# Substitutions in a minibinder for a Belnapia receiver domain

An exposed leucine projected from a helix of the target and met both contacting helices of a 71-residue minibinder. The target was a response regulator receiver domain-containing protein from Belnapia. None of these binders was made or assayed, so all structures and binding effects are computational predictions.

Target sequence: MVDHEWTRDSAQPRQLRVLVAEDEALIGMAVAYELEQRGHVVTMAGDGQKALELVAQFGAFDALVTDMQMPRLRGDELARQMRARFPDMPIVVMSANHVPEATMALEALGGPITILTKPTPFGHLADELERLERERLR

Starting binder: SRPLREEVARLVAKLRPLLTPAQFEQMLAIRRQVYRGAAERGMSEDEGYRRVIGLLRIQLPYYEALAAANQ

Predicted complex (target, then binder):
Amino acid sequence: MVDHEWTRDSAQPRQLRVLVAEDEALIGMAVAYELEQRGHVVTMAGDGQKALELVAQFGAFDALVTDMQMPRLRGDELARQMRARFPDMPIVVMSANHVPEATMALEALGGPITILTKPTPFGHLADELERLERERLR
Amino acid sequence: SRPLREEVARLVAKLRPLLTPAQFEQMLAIRRQVYRGAAERGMSEDEGYRRVIGLLRIQLPYYEALAAANQ
């Protein structure tokens, strides 16, 4: 779908409460900045375990963006646990390299999920998250 | 525009001593990614500068606070 075919009335993304799990602060801030420029609200977690703690504490996130490679809890395992609790949550996973077993396992979870290989433009990451949310709402 | 470009340079100069060499290279890579993304979306050069400035204004206080806490 090319951007110029998007109808503004039906395709405008709603404000999402996005949990961003990323252990590299410069990258996490850049992702958060892009999402905030799109009107979303971002909560940042420095690793997957902290991400789970924030979900337990605050409960109400609309979407997850996670790096695959993180200490303590990997992003593929974080995504698995989040999918188990939130069947329809949009999830975007960023990965430094192709990891076939993790990719297959993530795709097998079902629900709205995509895996992006770094480097991925921050705008493209945000576009994918918004696409997953639009598809969820259908 | 020249004022926006100079503001980017000023913020980068303030951030540079707060980062390790690896972090600085990462910041530069992120900056290139922001410029490239803006260009691919058809944004003006100045909008690219404004996006980078906005990001640097988030990054700088974070690292200033971290440096202050480590005194």

Binder helix 2 lay against target Leu26, Ile27 and Phe122, while helix 3 covered target Ala25, Leu26, Met29, Ala30 and Tyr33. Salt bridges to target Glu34 and Asp127 supplemented this largely hydrophobic interface. Each step modified the baseline, meaning the best design so far.

## The surroundings of target Tyr33 and the salt bridges

Step 1 put valine in place of binder Gly54, a helix 3 residue that only grazed target Tyr33. Predicted affinity was much lower. The valine and binder Arg51 both packed against Tyr33, but binder Ile58 lost its contact with that residue. Glycine may have left room for the aromatic ring that a branched side chain took away.

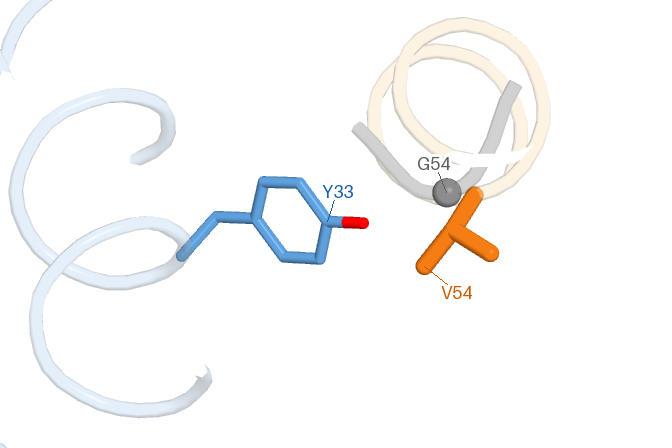
Valine (orange) in place of binder Gly54 (gray), with target Tyr33 (blue). Here and below, any dashes link polar atoms that lie close in one sampled model; the text counts only contacts that most of the models share.

Step 2 combined asparagine in place of binder Arg41 with leucine in place of Arg51. Arg41 had formed a salt bridge with target Asp127 while lying near the like-charged target Arg38, and Arg51 had paired with target Glu34. The variant greatly underperformed the baseline in silico. It had no reliable bound pose, plausibly because neutral side chains could sustain neither salt bridge, although the two losses were not separated.

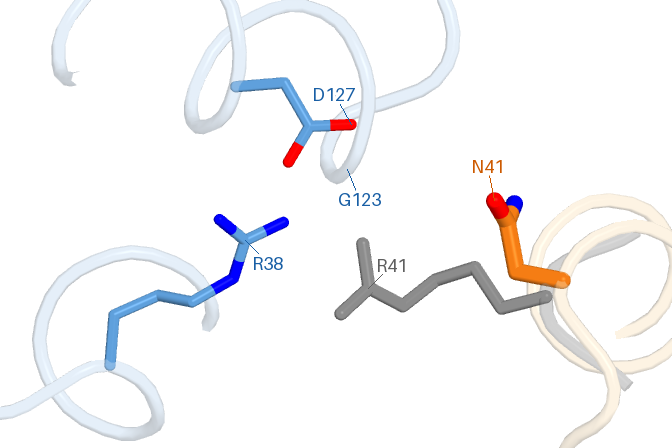
Asparagine in place of binder Arg41, overlaid on the baseline pose with target Arg38, Gly123 and Asp127.

Step 3 introduced glutamine in place of binder Glu40, which brushed target Pro121, and tyrosine in place of binder Arg51, the partner of target Glu34. Together they were expected to reduce affinity sharply, and the starting design remained the baseline. The new contacts could not be established. Loss of the charge pair with Glu34 was again a possible cause, but the glutamine might also have contributed.

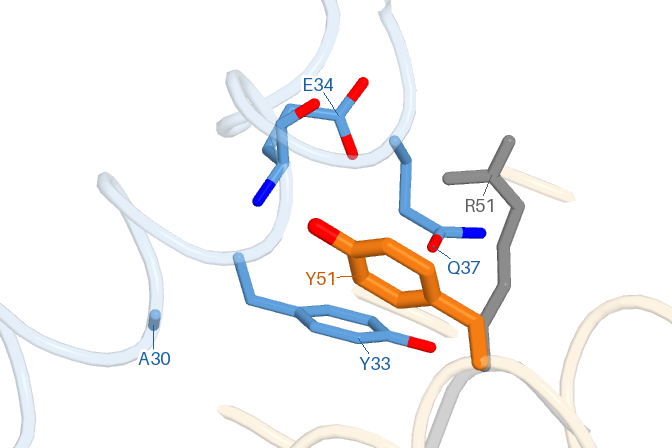
Tyrosine in place of binder Arg51, overlaid on the baseline pose with target Ala30, Tyr33, Glu34 and Gln37.

## Positions outside the contact surface

Step 4 placed glutamate in place of binder Lys14 in helix 1 and arginine in place of Glu47 in helix 3. Neither original residue touched the target consistently. This variant outperformed the baseline in silico, and both substitutions were carried forward. The new side chains also lacked steady target contacts, but binder Met27 now packed against target Leu26. Because the reversals left net charge unchanged, the benefit may have come from redistributing charge over the binder. Neither could be credited alone.

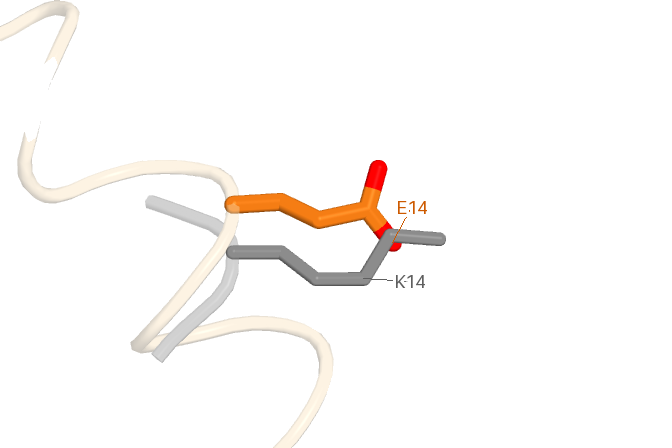
Glutamate in place of binder Lys14, with no target residue near enough to draw.

Step 5 used alanine in place of binder Pro61, a helix 3 residue with no persistent target contact. The substitution was predicted to be helpful and joined the baseline. Alanine did not engage the target either, but binder Gln23 gained a contact with target Leu26. Proline lacks the amide hydrogen needed for helical hydrogen bonding, so alanine may have steadied the segment presenting binder Ile58, Gln59, Tyr62 and Tyr63.

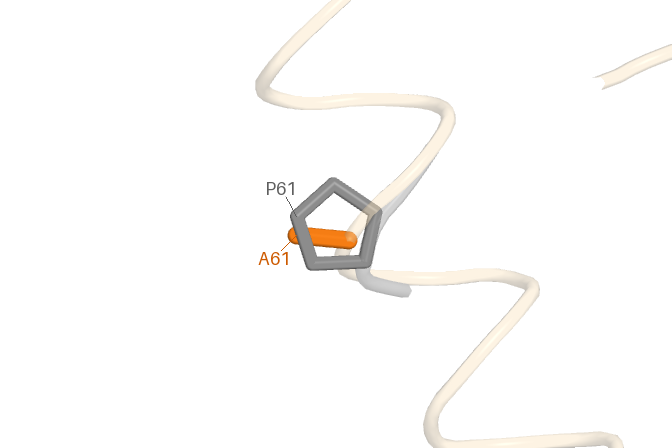
Alanine in place of binder Pro61, with the previous binder overlaid on the new pose and no target residue in range.

Step 6 paired lysine in place of binder Tyr49 with alanine in place of Glu64, both helix 3 positions without steady target contacts. Predicted affinity fell far below the baseline. The binder could not be placed with confidence, and the interface contacts did not explain why. Removing an aromatic side chain might have weakened the binder's own packing, but that substitution was not isolated.

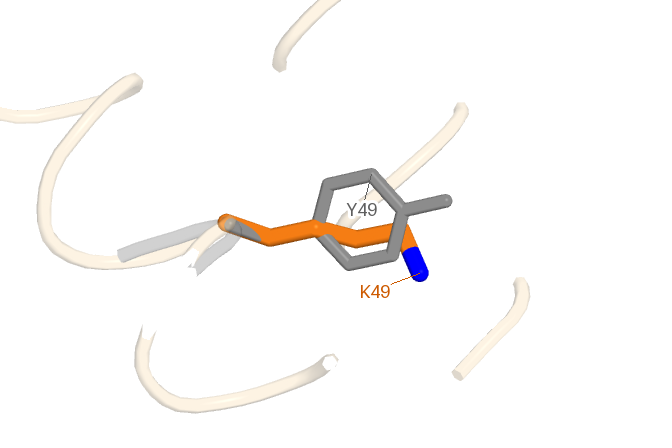
Lysine in place of binder Tyr49, overlaid on the baseline pose with no target residue nearby.

In step 7, the substitution was glutamate in place of binder Arg36, which sat in helix 2 without a regular partner on the target. It was predicted to be very harmful. No dependable pose emerged. The charge reversal may have upset electrostatics within the binder or at longer range, since there was no direct contact to lose.

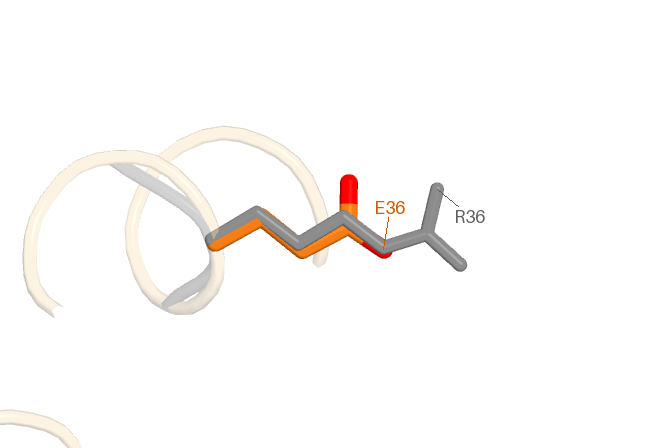
Glutamate in place of binder Arg36, superimposed on the baseline pose with no target residue in range.

Step 8 examined alanine in place of binder Glu64 alone, again removing a side chain with no steady target contact. The variant underperformed in silico by a wide margin, and its placement was uncertain. This substitution was therefore enough to produce a loss like that in step 6, leaving the role of binder Tyr49 unresolved. Alanine suits helices, so the missing carboxylate seemed a likelier cause than helix disruption.

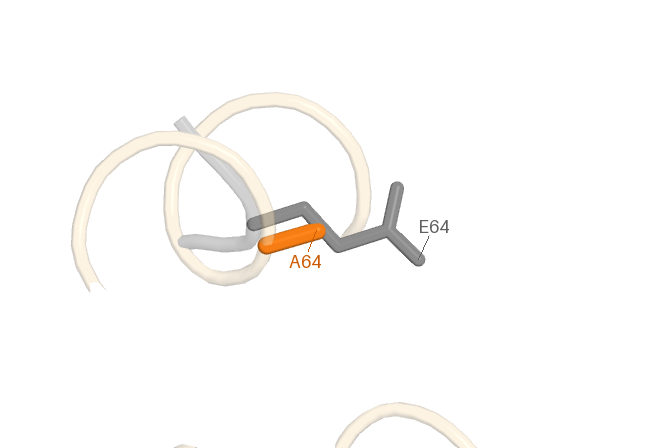
Alanine in place of binder Glu64, overlaid on the baseline pose with no target residue close enough to show.

Step 9 brought together glutamate in place of binder Arg36 and alanine in place of Glu64, both outside the contact surface. The combination was expected to reduce affinity greatly and gave no trustworthy pose. Neither substitution rescued the other. Since they shifted net charge in opposite directions and each was unfavorable alone, the location of the charges may have mattered more than their sum.

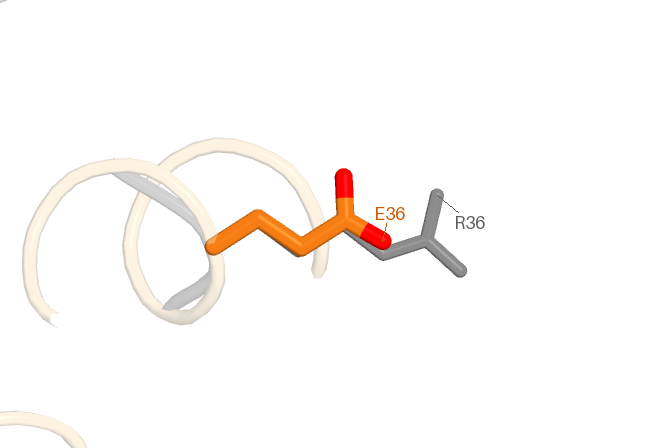
Glutamate in place of binder Arg36 in the double variant, overlaid on the baseline pose with no target residue nearby.

## The patch around target Leu26

Step 10 introduced arginine in place of binder Gln23, which touched target Leu26, and leucine in place of binder Gln59, which lay against target Leu26 and Met29. The pair was predicted to be strongly harmful. New contacts could not be assigned reliably. Although leucine looked compatible with this nonpolar patch, its branching may have fitted poorly, or the arginine may have brought unwelcome charge beside Leu26.

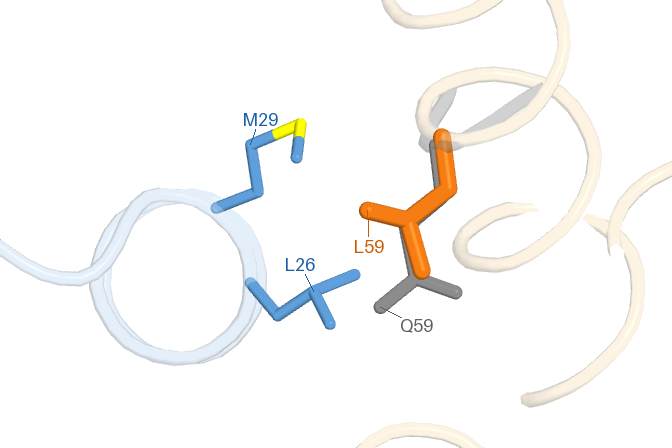
Leucine in place of binder Gln59, overlaid on the baseline pose with target Leu26 and Met29.

Step 11 put tryptophan in place of binder Met27, which rested on target Leu26, and valine in place of binder Arg51. In this baseline, Arg51 made a salt bridge to target Glu34, a backbone hydrogen bond to target Tyr33 and a packing contact with target Gln37. Predicted affinity was far lower, and no well-defined complex resulted. Valine could not supply the charge or reach of arginine, a plausible liability given steps 2 and 3. Crowding by the bulky tryptophan was also possible.

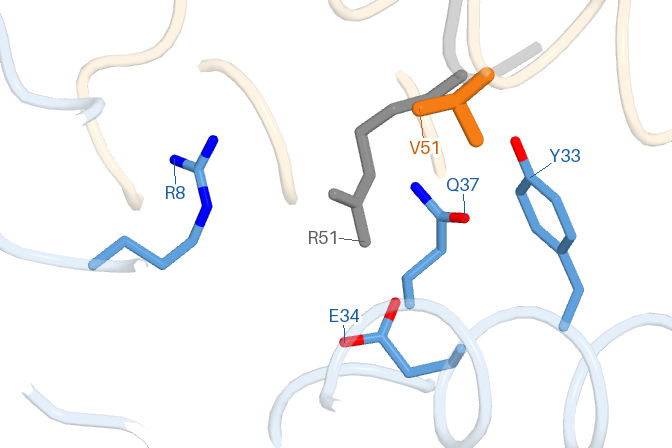
Valine in place of binder Arg51, overlaid on the baseline pose with target Arg8, Tyr33, Glu34 and Gln37.

Step 12 combined phenylalanine in place of binder Gln59 with isoleucine in place of Tyr63. Both original residues touched target Leu26, and Gln59 also met target Met29. In silico, the variant markedly underperformed the baseline. Phenylalanine kept both partners of the glutamine, but isoleucine made no lasting contact, and binder Gln23, Gln26 and Met27 all lost their packing against Leu26. The larger ring, the shorter side chain at position 63, or both may have disturbed how the helices enclosed this leucine.

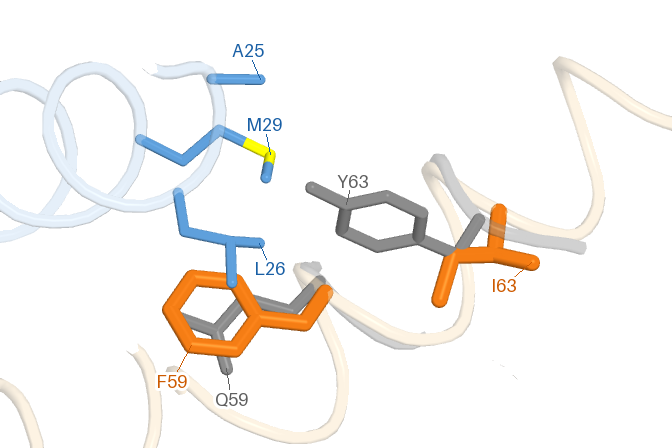
Phenylalanine in place of binder Gln59 and isoleucine in place of Tyr63, with target Ala25, Leu26 and Met29.

## The helix 2 face, from target Ile27 to Asp127

Step 13 used tyrosine in place of binder Ile30 and threonine in place of Val34. Ile30 had spanned target Leu26, Ile27 and Phe122, and Val34 had also packed against Phe122. A large reduction in affinity was expected. The bound arrangement was unresolved, but both substitutions added a hydroxyl group at a nonpolar surface, where burial was probably costly. Tyrosine might also have been too large.

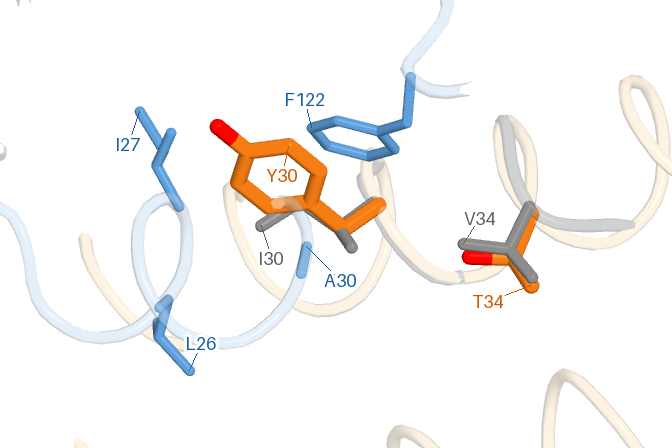
Tyrosine in place of binder Ile30 and threonine in place of Val34, overlaid on the baseline pose with target Leu26, Ile27, Ala30 and Phe122.

Step 14 introduced arginine in place of binder Gln26, then in contact with target Leu26 and Ile27, and methionine in place of binder Gln59, beside target Leu26 and Met29. These changes were predicted to be highly harmful, and no pose was credible. Arginine may have been ill suited to its aliphatic neighbors. Every more hydrophobic replacement for Gln59 had accompanied a loss, but always alongside another substitution, so a need for glutamine was not established.

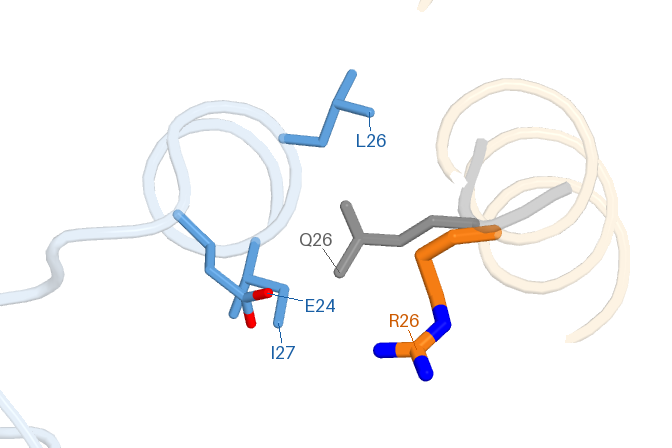
Arginine in place of binder Gln26, overlaid on the baseline pose with target Glu24, Leu26 and Ile27.

Step 15 paired threonine in place of binder Ile30, which contacted target Leu26, Ile27 and Phe122, with lysine in place of binder Arg47, which had no steady target partner. The variant had much lower predicted affinity and could not be positioned reliably. Lysine preserved the charge, making the smaller, polar threonine the likelier cause. That inference agreed with step 13, although neither step isolated position 30.

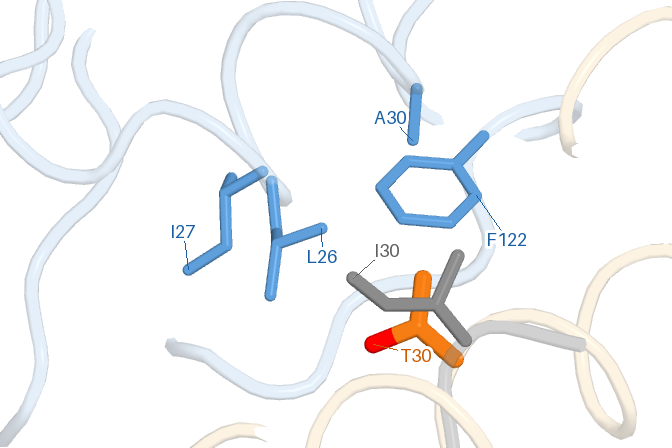
Threonine in place of binder Ile30, overlaid on the baseline pose with target Leu26, Ile27, Ala30 and Phe122.

Step 16 put tyrosine in place of binder Arg41, which paired with target Asp127 near target Arg38, and proline in place of binder Gly54, which lightly touched target Tyr33. The pair was expected to reduce affinity severely. No convincing pose was found. Tyrosine removed a possible repulsion from Arg38 but also the salt bridge, while proline could have distorted helix 3 or crowded Tyr33.

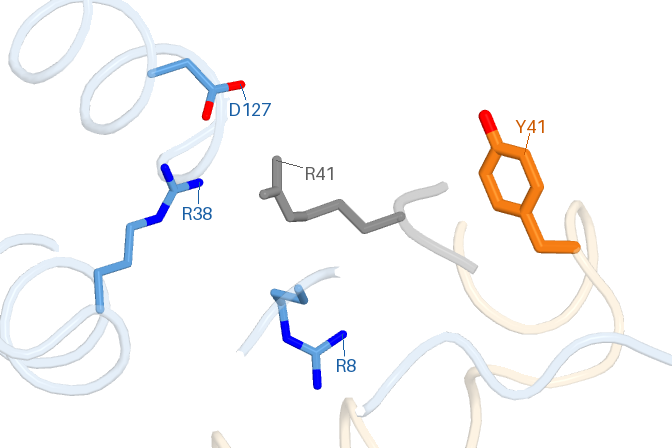
Tyrosine in place of binder Arg41, overlaid on the baseline pose with target Arg8, Arg38 and Asp127.

## The whole interface

The best design was the baseline reached in step 5, with glutamate in place of Lys14, arginine in place of Glu47 and alanine in place of Pro61. It far outperformed the starting binder in silico, and its interface was modelled with confidence.

Final binder: SRPLREEVARLVAELRPLLTPAQFEQMLAIRRQVYRGAAERGMSEDRGYRRVIGLLRIQLAYYEALAAANQ

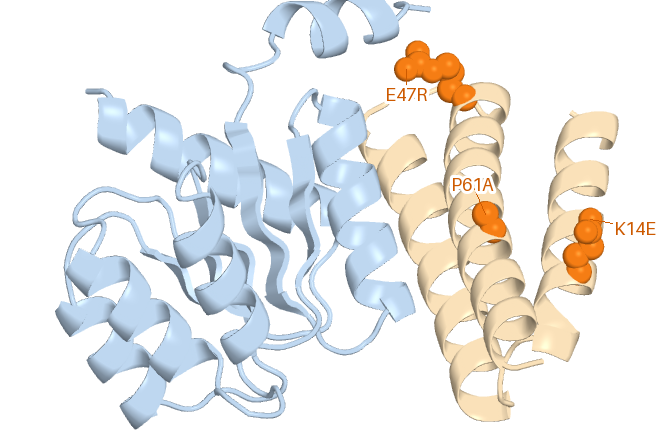
The final complex, with the target in pale blue, the binder in pale orange and side chains that differ from the start as orange spheres.

The predictions favored a binder that enclosed target Leu26, using Gln23, Gln26, Met27 and Ile30 from helix 2 and Gln59 and Tyr63 from helix 3. Aliphatic side chains at binder positions 30 and 34 suited target Phe122, beside a hydrogen bond from binder Gln33 to the backbone of target Thr120. Hydrophobic binder Leu55, Ile58 and Tyr62 covered the surface around target Met29, and binder Gly54 appeared to leave space for target Tyr33. Arginines at binder positions 41 and 51 supplied long, positive partners for target Asp127 and Glu34, respectively.

The predictions disfavored variants that removed those arginines, added hydroxyl groups at binder positions 30 and 34, enlarged Gly54 or reshaped the packing around target Leu26, though most of this evidence came from paired substitutions. Outside the contact surface, they favored keeping binder Arg36 and Glu64, reversing the charges at positions 14 and 47 together, and having alanine rather than proline at position 61.